# DUF3055 minibinder: interface changes, step by step

The site on this target poses a mixed chemical problem. Greasy side chains (F46, F66, L71, F73, I82, I97) need covering with nonpolar surface, yet charged ones sit among them: D38, E40, D87 and D96 are acidic, K69 and R79 basic. A strand running through G78 and T80 also offers its backbone for pairing. A binder must cover the grease without burying unpaired charge or setting like charges against each other.

The target is a DUF3055 domain-containing protein from Alicyclobacillus cycloheptanicus. The binder is a 66-residue minibinder. Its third strand pairs with the target strand at G78 and T80, and its long helix lies across F46, F66, L71 and F73. The structures and the binding outcomes are all model predictions, so experiments might show something different, and whether any of these designs really binds is unknown.

Each step is compared with the baseline, meaning the best design up to that point.

Target sequence: MTTDSRPVPPLAAGLASAASAHVGKDETMQSDAILYDDTEQTSTRFVGYTGDHSRFDVAITTTDHFYGKKLVFVIQSGRTAIMNDDDAANLAYVMDIFNIQDEAEGAELSEFLQANL

Starting binder sequence: MLKARIKLSRLPNGDRRATIFFYDDRTGDVVYRAELVFRPSDGFTEREIRRIAELLRPIVRRWLER

Folding the sequences together gives this model.
Amino acid sequence: MTTDSRPVPPLAAGLASAASAHVGKDETMQSDAILYDDTEQTSTRFVGYTGDHSRFDVAITTTDHFYGKKLVFVIQSGRTAIMNDDDAANLAYVMDIFNIQDEAEGAELSEFLQANL
Amino acid sequence: MLKARIKLSRLPNGDRRATIFFYDDRTGDVVYRAELVFRPSDGFTEREIRRIAELLRPIVRRWLER
């Protein structure tokens, strides 16, 4: 039944990964009720910007989860983080999270995020 | 169809990393890789990390279609 090539985990509402009741497959033998059924609408801003030292394409997603923080995604690097404007003001944190080695580049992203989160 | 698989790891400085592999489920090919780096204090659960992956998926799909 199980192998190295397990199916991908289900979506966020997916569940029960652990394991499985080994029946393998179909479980029509019980009547089930829905215990959780979450639907979320989100919005995403797509912003490209150029500074003197940097060029970033950024997606900023607003969600009802994560306690008011937003999902920030820097598309070219593949790095993402859950952040608010206080996190964005911490230059060392921004550089670490988004894997930025140039301080001028990091400062430009930090300033952009502070103004847009 | 674009699907996601997640690998969790720990960085030397104590931070955690979720690597999210977006793959085409018809071929199995990984077509994009995203990384969420977070502090231990952020305390993201496995469910929250999966939600982040699902929020990223349409963004990644839009980017790949450009």
């Amino acid at each position: 039944m199980t192998t190295d090539s397990r199916p991908v985990p289900p979506l966020a509402a997916g569940l029960a990964s652990a394991a499985s009741a080994h029946v393998g497959k179909d479980e029509t033998m019980q009547s089930d009720a829905i215990l959780y059924d979450d639907t979320e609408q989100t919005s995403t801003r797509f912003v490209g910007y150029t500074g003197d030292h940097s060029r970033f394409d950024v997606a900023i997603t607003t969600t009802d989860h994560f306690y008011g923080k937003k999902l920030v995604f820097v598309i070219q690097s593949g790095r993402t983080a859950i952040m608010n404007d206080d996190d964005a003001a911490n230059l060392a944190y921004v550089m670490d999270i988004f894997n930025i080695q140039d301080e001028a580049e990091g400062a430009e992203l930090s300033e952009f995020l502070q103004a847009n989160l | 169809m674009l699907k996601a698989r997640i690998k969790l790891s720990r960085l030397p400085n104590g931070d955690r990393r979720a690597t999210i592999f977006f793959y085409d489920d018809r071929t199995g090919d990984v077509v994009y890789r995203a990384e969420l780096v977070f502090r231990p204090s952020d305390g993201f659960t496995e469910r929250e990390i999966r939600r982040i992956a699902e929020l990223l998926r349409p963004i990644v799909r839009r980017w790949l279609e450009r």

## A34R, E35D and R62E

In the starting binder, loop residue A34 packed against the target's F73. Strand residue E35 paired backbone to backbone with G78 and T80 and formed a salt bridge with R79. Helix residue R62 lay against F46. With all three changes, predicted binding was greatly reduced, and the baseline stayed as it was. The model gave no pose reliable enough to read new contacts from. A bulky, charged arginine replacing a small alanine beside F73 may have fitted poorly, but the changes were not separated.

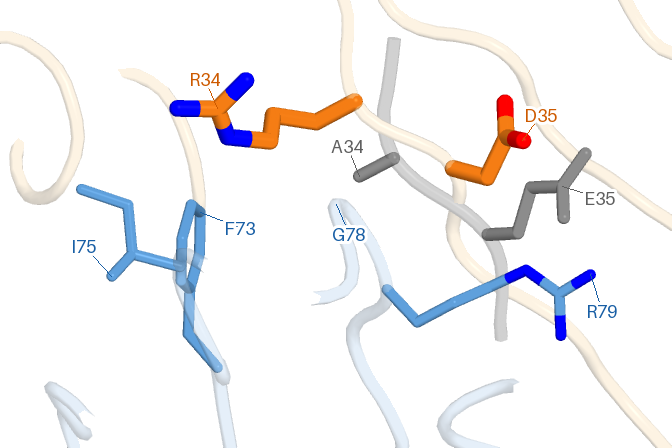
Close-up of E35D and A34R, with the old side chains gray, the new ones orange and the target's F73, I75, G78 and R79 blue. These views use one predicted model apiece and draw its polar contacts as dashes; the discussion ignores those that don't recur across predictions.

## L36R, R39Q and E54A

L36, on the third strand, packed on T80. Loop residue R39 packed on Y93, with its positive charge near that of K69. E54, on the helix, only brushed the target's L11. The combination was predicted to bind worse, so the baseline was kept. R36 still packed on T80, and Q39 kept Y93 and added an H-bond to D96, while A54 touched nothing steadily. Elsewhere, F44 lost F66 and I82, and I52 lost F66. That thinner nonpolar cover may have outweighed the new H-bond.

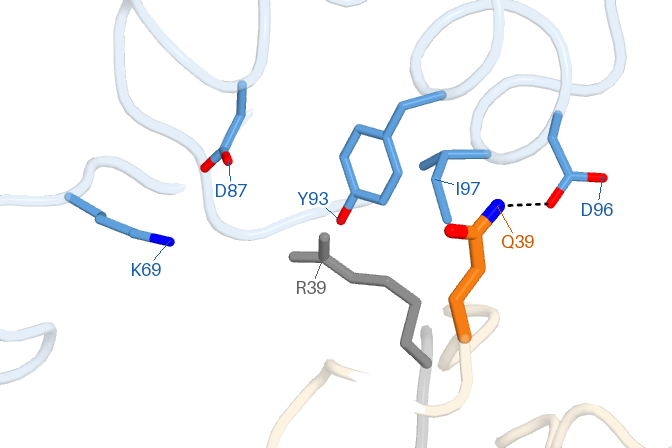
Close-up of R39Q with the target's K69, D87, Y93, D96 and I97.

## L36F, E48F and L56Q

L36 packed on T80, and helix residue E48 on F66. L56, further along the helix, covered L71, F73 and T80. Computed binding went down by a large margin, and the baseline did not move. Both new phenylalanines reached I82 as well as their old partners. Q56 kept F73 and formed an H-bond to T80 but lost L71. A polar glutamine in this greasy spot is a likely cost, though the other two changes could have contributed.

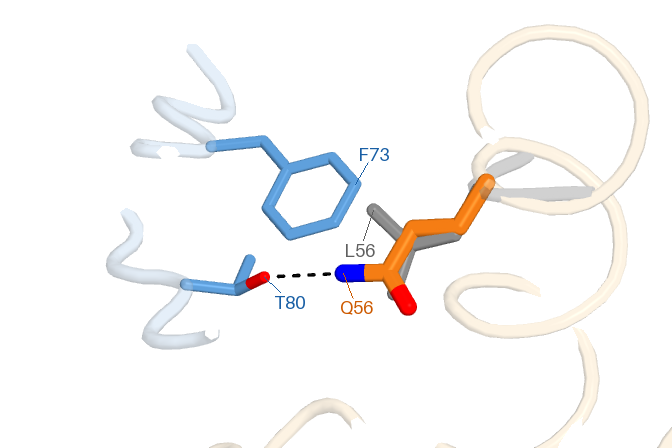
Close-up of L56Q with the target's F73 and T80, the old binder laid onto the new pose.

## E48I, R50E and I52M

All three residues sit on the helix. E48 packed on F66, R50 had no steady contact, and I52 packed on F66 and I82. The changed design was predicted to bind far worse and was not carried forward. I48 stayed on F66 and E50 still touched nothing steadily, but M52 moved to L71 and T80. F44 also lost F66, though L55 gained it. Poorer nonpolar cover around F66 and I82 is a possible reason, not an isolated one.

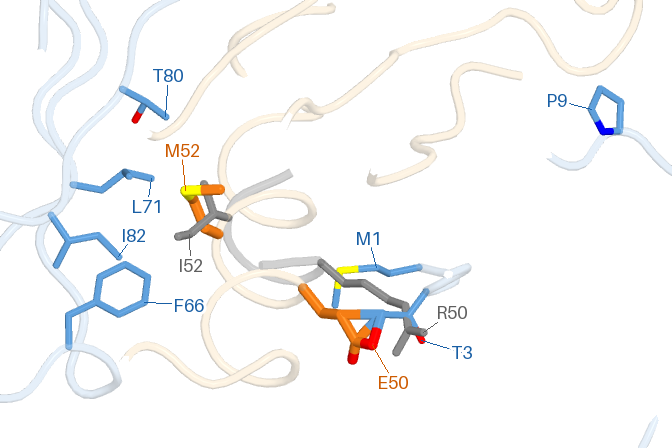
Close-up of I52M and R50E with the target's M1, T3, P9, F66, L71, T80 and I82.

## A4P, G43N, F44K and E46D

A4, on the first strand, barely met the target's V8. G43, in the loop before the helix, and E46, at the helix start, had no steady contacts. Their neighbor F44 packed on F66 and I82. Together the changes were expected to reduce affinity, and the baseline stood. K44 lost F66 and only grazed I82; P4, N43 and D46 made no steady contacts. Replacing a nonpolar aromatic ring with a charged lysine probably suited this greasy pair poorly.

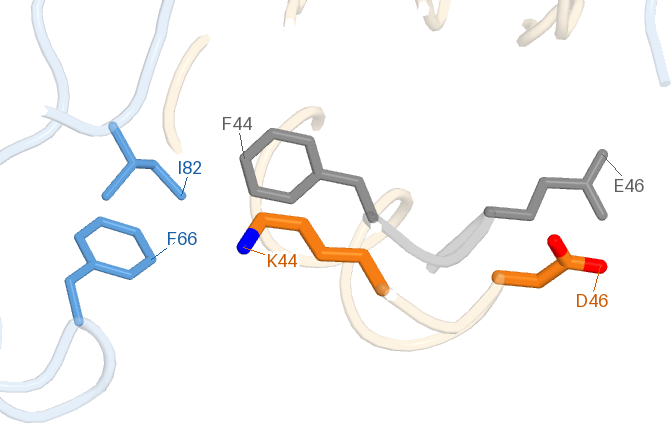
Close-up of F44K and E46D with the target's F66 and I82.

## N13S, E35D and V37I

Loop residue N13 had no steady target contact. E35 held its backbone pairing with G78 and T80 and its salt bridge with R79. V37, on the same strand, packed on I97. This time predicted binding was improved, and the design became the new baseline. S13 formed an H-bond to D96, and D35 kept all of E35's contacts. I37 packed on R79 as well as I97 and paired through its backbone with T80. Isoleucine's larger nonpolar side chain may have helped, but the three changes share the credit.

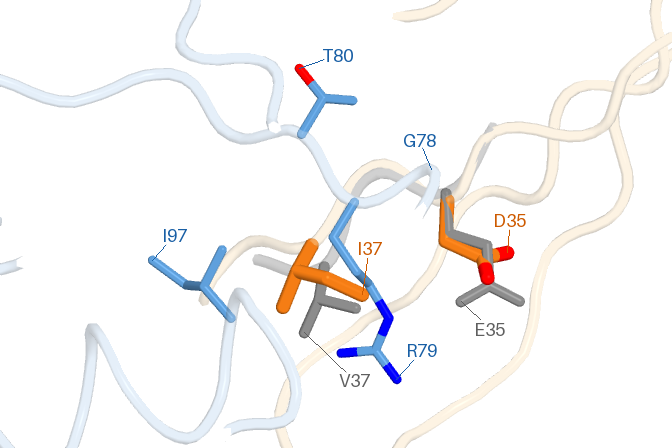
Close-up of E35D and V37I with the target's G78, R79, T80 and I97, the old binder laid onto the new pose.

## L8I, Y23F, E48S and R62N

L8 and Y23, on the first and second strands, had no steady target contact. On the helix, E48 packed on F66 and R62 on F46. Predicted binding was reduced sharply, and the baseline remained in place. S48 barely reached F66, N62 lost F46, and I8 and F23 still touched nothing steadily. L56 also came away from T80, and D35 lost its salt bridge with R79. The shorter serine and asparagine probably left more of the two target phenylalanines uncovered.

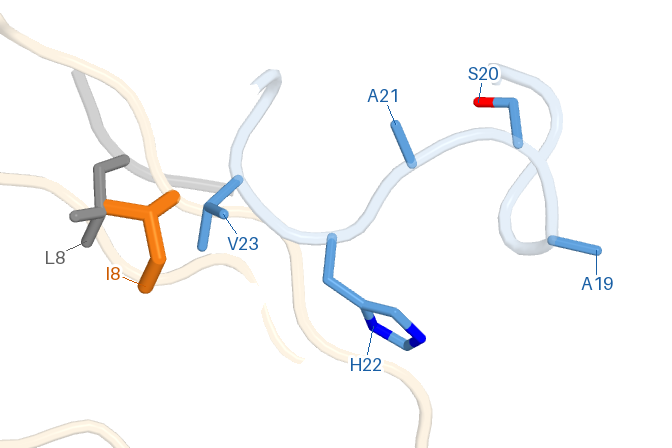
Close-up of L8I with the target's A19, S20, A21, H22 and V23.

## A34P, L36F and R62A

A34 made only faint contact with F73 and G78, L36 packed on T80, and R62 packed on F46. The trio was predicted to bind worse and was set aside. P34 nevertheless packed on F73, and F36 spread over T80, A81 and I82. A62 stayed on F46, but I59 lost A59 and V60 lost F73. Alanine's smaller side chain may have covered F46 less fully, although this step cannot show which change did the harm.

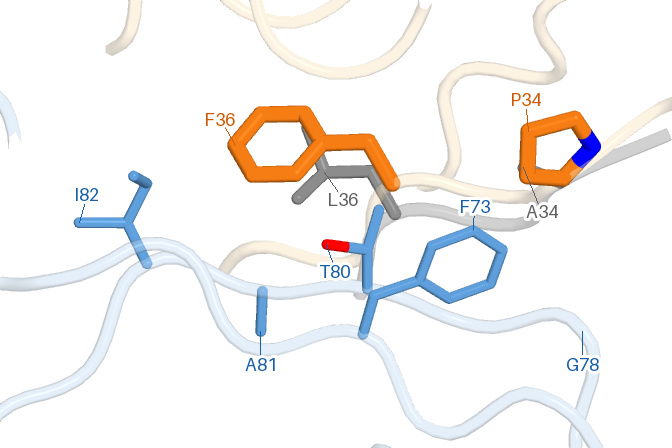
Close-up of L36F and A34P with the target's F73, G78, T80, A81 and I82.

## D35Y, R47M and V60W

D35 paired with G78 and T80 and formed a salt bridge with R79. On the helix, R47 packed on the target's Y36 and formed a salt bridge with D38, while V60 packed on F73. Computed binding went down heavily, leaving the baseline unchanged. Y35 kept the backbone pairing and packed on G78 and R79, M47 kept Y36, and W60 kept F73. Both salt bridges were gone, since neither tyrosine nor methionine carries a charge, and that is a plausible part of the loss.

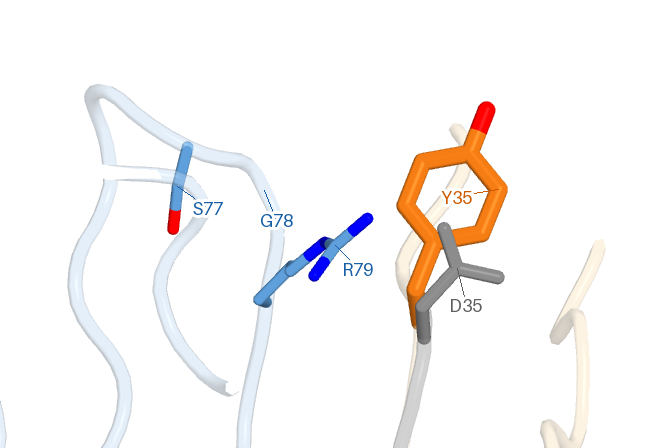
Close-up of D35Y with the target's S77, G78 and R79.

## D35E, R51E and V60A

D35 had the same contacts as before. Helix residue R51 formed salt bridges with D38 and E40 and packed on H65 and F66, and V60 packed on F73. The outcome was a large predicted loss of affinity, and the baseline was retained. E35 kept every contact of D35, and A60 stayed on F73. E51 lost all its old partners and packed on the target's L15 instead. Putting a negative charge where D38 and E40 had been paired with a positive one is the likeliest fault.

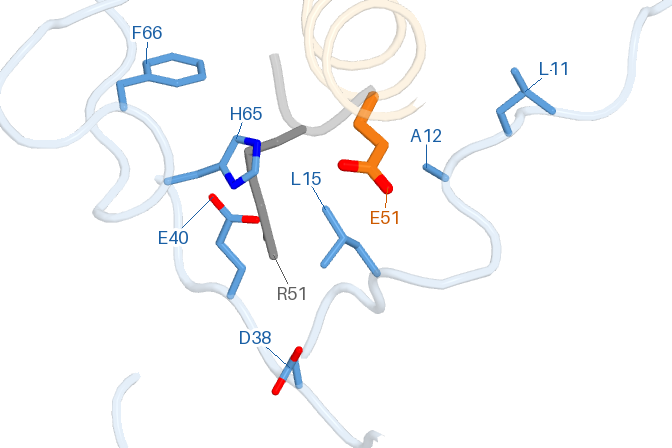
Close-up of R51E with the target's L11, A12, L15, D38, E40, H65 and F66.

## S13N, D35E, I37V and W63F

The first three changes restored residues of the starting design. S13 had its H-bond to D96, D35 its pairing and salt bridge, and I37 its packing on R79 and I97 plus a backbone bond to T80. W63, near the helix end, packed on I75. The set was expected to reduce affinity, so it was dropped. N13 lost D96, and V37 kept only I97. E35 and F63 held their contacts. Valine's smaller nonpolar surface may have mattered, but W63F clouds the comparison.

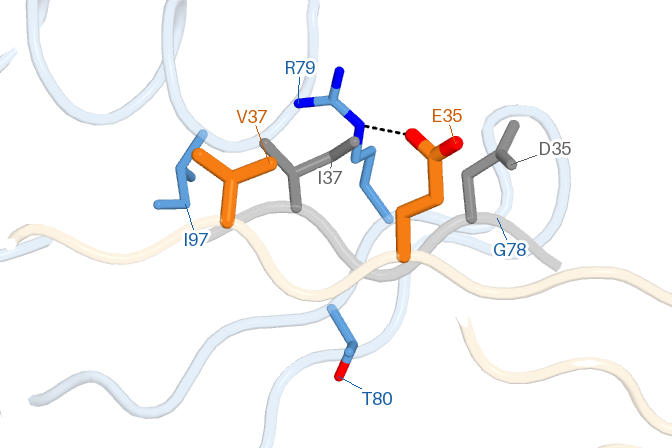
Close-up of D35E and I37V with the target's G78, R79, T80 and I97.

## D15L, A34P, L36F and F44Y

D15, on the second strand, sat close to D96, which is also negative. A34 barely met F73 and G78, L36 packed on T80, and F44 covered F66 and I82. Predicted binding was improved, and this design became the baseline. L15 packed on Y93 and D96, P34 on F73, and F36 on T80, A81 and I82; Y44 kept F66 but lost I82. Removing the like-charge clash at D96 is a sensible partial explanation. A34P and L36F had also appeared together beside R62A, in a design predicted to bind worse, so their value depends on their company or is small.

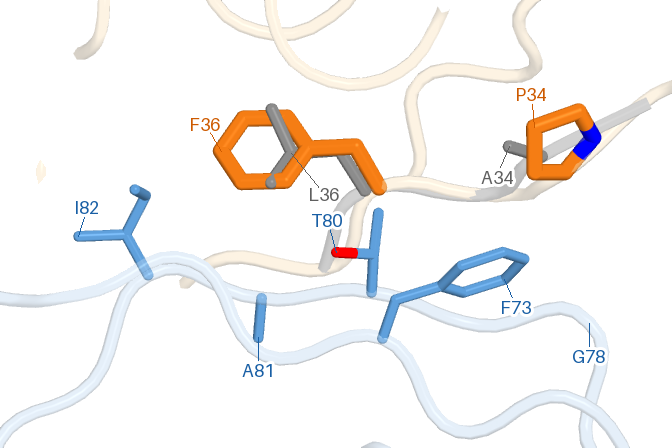
Close-up of L36F and A34P with the target's F73, G78, T80, A81 and I82.

## K7R, Y32R, I37A and L56E

K7, on the first strand, barely touched M1. Loop residue Y32 packed on F73, I37 on R79 and I97, and L56 on L71, F73 and T80. The design was predicted to bind much worse, and the baseline held. R7 and R32 had no steady contacts. A37 kept I97 and its backbone bond to T80 but lost R79. E56 kept only T80, through packing and an H-bond. A charged glutamate in place of leucine beside L71 and F73 is a likely cause, with the other losses possibly adding to it.

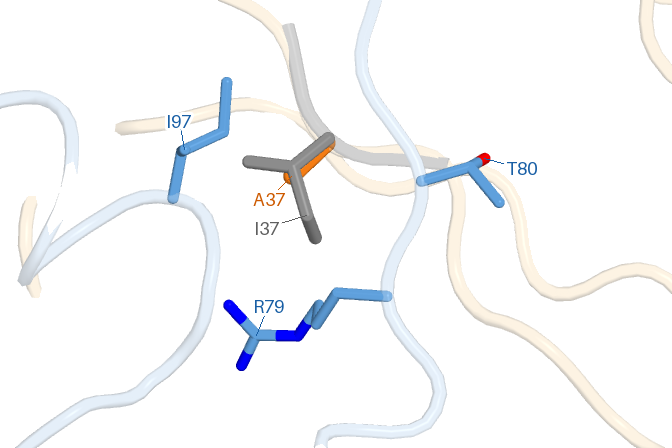
Close-up of I37A with the target's R79, T80 and I97, the old binder laid onto the new pose.

## F36V, I37F and E46Q

F36 covered T80, A81 and I82. I37 packed on R79 and I97 and bonded through its backbone to T80, while E46 just grazed the target's R6. Computed binding went down, and the baseline was kept. V36 only brushed T80. F37 reproduced all of I37's contacts, and Q46 grazed the target's E27. L11 lost R79, P34 lost F73 and I52 lost L71. Valine's smaller nonpolar side chain at position 36 is the most visible weakness.

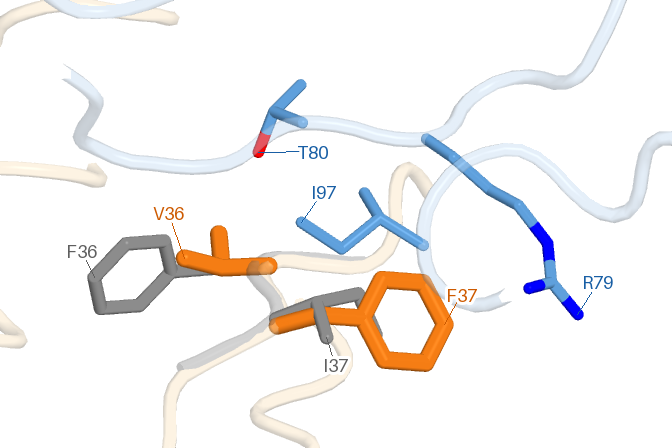
Close-up of I37F and F36V with the target's R79, T80 and I97, the old binder laid onto the new pose.

## I6Q, Y32V and E46A

I6, on the first strand, had no steady target contact. Y32 packed on F73, and E46 barely met R6. Predicted binding was essentially unchanged, and the baseline was left as it was. None of the three new residues touched the target steadily, so even Y32's contact with F73 appeared dispensable in this setting. The other two positions had little contact to lose.

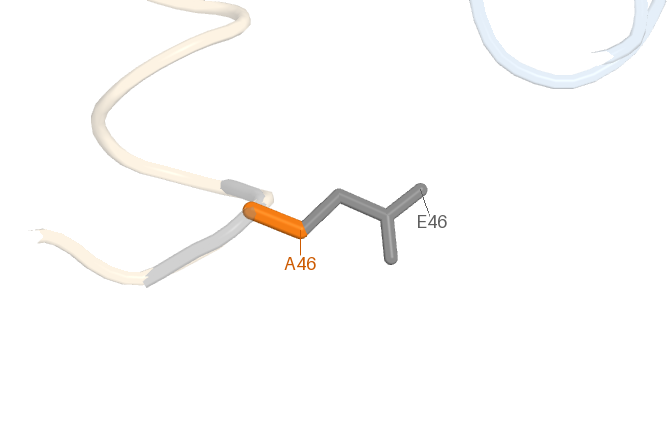
Close-up of E46A, the old binder laid onto the new pose, with no target residue close enough to be drawn.

## L15F, P34N, I37L and E48F

L15 packed on Y93 and D96, P34 on F73, I37 on R79 and I97, and E48 on F66. As a group, the changes were predicted to bind worse, and the baseline stayed. F15 added I97, and F48 added I82. L37 kept all of I37's contacts. N34 exchanged F73 for side-chain H-bonds to T80 and the backbone of G78. L11 lost R79, while Y44 and R51 lost F66. With gains and losses on both sides, the contacts do not explain the result.

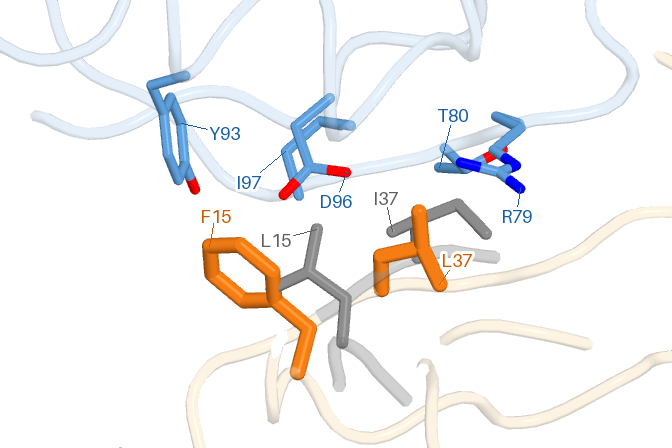
Close-up of I37L and L15F with the target's R79, T80, Y93, D96 and I97.

## D35E, R47L and L56V

In this baseline D35 paired with G78 and T80 without a salt bridge, R47 had no steady contact, and L56 covered L71, F73 and T80. Predicted binding was again about the same, so nothing was carried forward. E35 kept the pairing and regained the salt bridge with R79, L47 only grazed Y36, and V56 kept just F73. Aspartate and glutamate share a negative charge, and valine is still nonpolar, which may be why the set was tolerated.

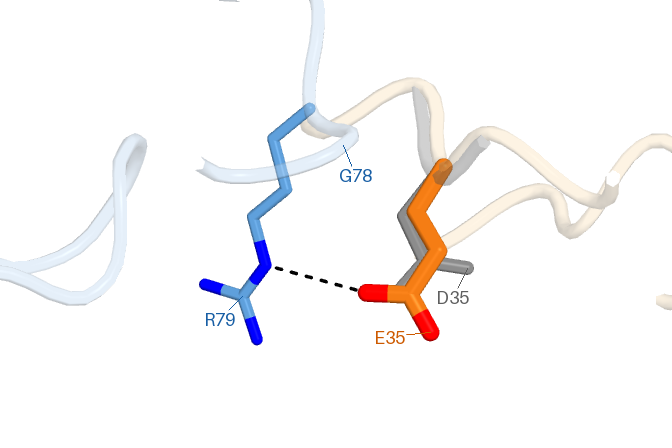
Close-up of D35E with the target's G78 and R79, the old binder laid onto the new pose.

## L8K, I37Q, R47L and R62F

L8 and R47 had no steady contacts. I37 packed on R79 and I97 with its backbone bond to T80, and R62 packed on F46. The changes were expected to reduce affinity severely, and the baseline was not replaced. Q37 kept all of I37's contacts and added a side-chain H-bond to the backbone of I97. F62 stayed on F46, while K8 and L47 found no steady partner. L11 lost R79. Glutamine's polarity beside I97 may have hurt, but the contacts alone do not account for so large a drop.

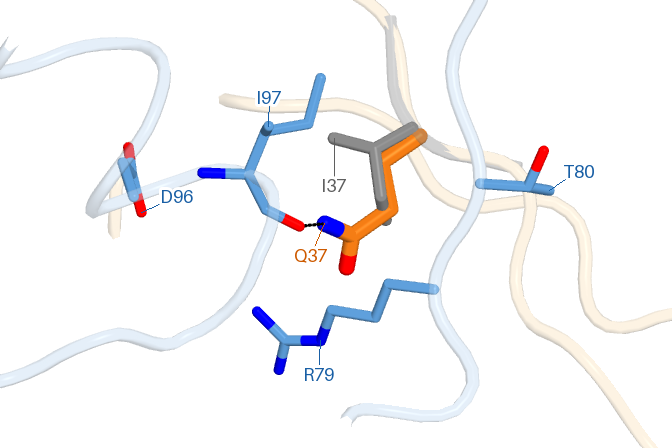
Close-up of I37Q with the target's R79, T80, D96 and I97.

## The best design

The best design was the one from the D15L, A34P, L36F and F44Y step, which also carried N13S, E35D and V37I. It was predicted to bind far better than the starting binder.

Best binder sequence: MLKARIKLSRLPSGLRRATIFFYDDRTGDVVYRPDFIFRPSDGYTEREIRRIAELLRPIVRRWLER

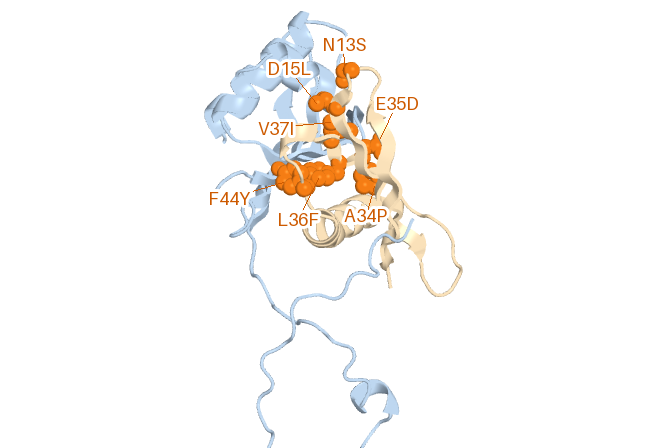
The whole complex, target pale blue and binder pale orange, with side chains that differ from the start shown as orange spheres.

## What this target wants from a binder

The predictions favor a nonpolar helix face over F46, F66, L71 and F73. Position 56 is the clearest case: valine was tolerated in one set, whereas glutamine and glutamate each appeared in sets with large predicted losses. I52, L55 and I59 share this surface. An aromatic residue at position 44 suits F66, and lysine there looked unfavorable.

On the third strand, backbone pairing with G78 and T80 is worth keeping. Position 35 accepts aspartate or glutamate near R79. Isoleucine at 37 and phenylalanine at 36 belong to the best design, though neither was tested alone.

Charge should be matched to its surroundings. Arginine at 51 suits acidic D38 and E40, and glutamate there is best avoided. Near D96, leucine at 15 removes a like charge, and serine at 13 can offer an H-bond. R62 is best left alone, since every set that changed it was predicted to bind worse, though always alongside other changes.

Added contacts are not a guarantee: several sets gained packing or H-bonds and still fell behind.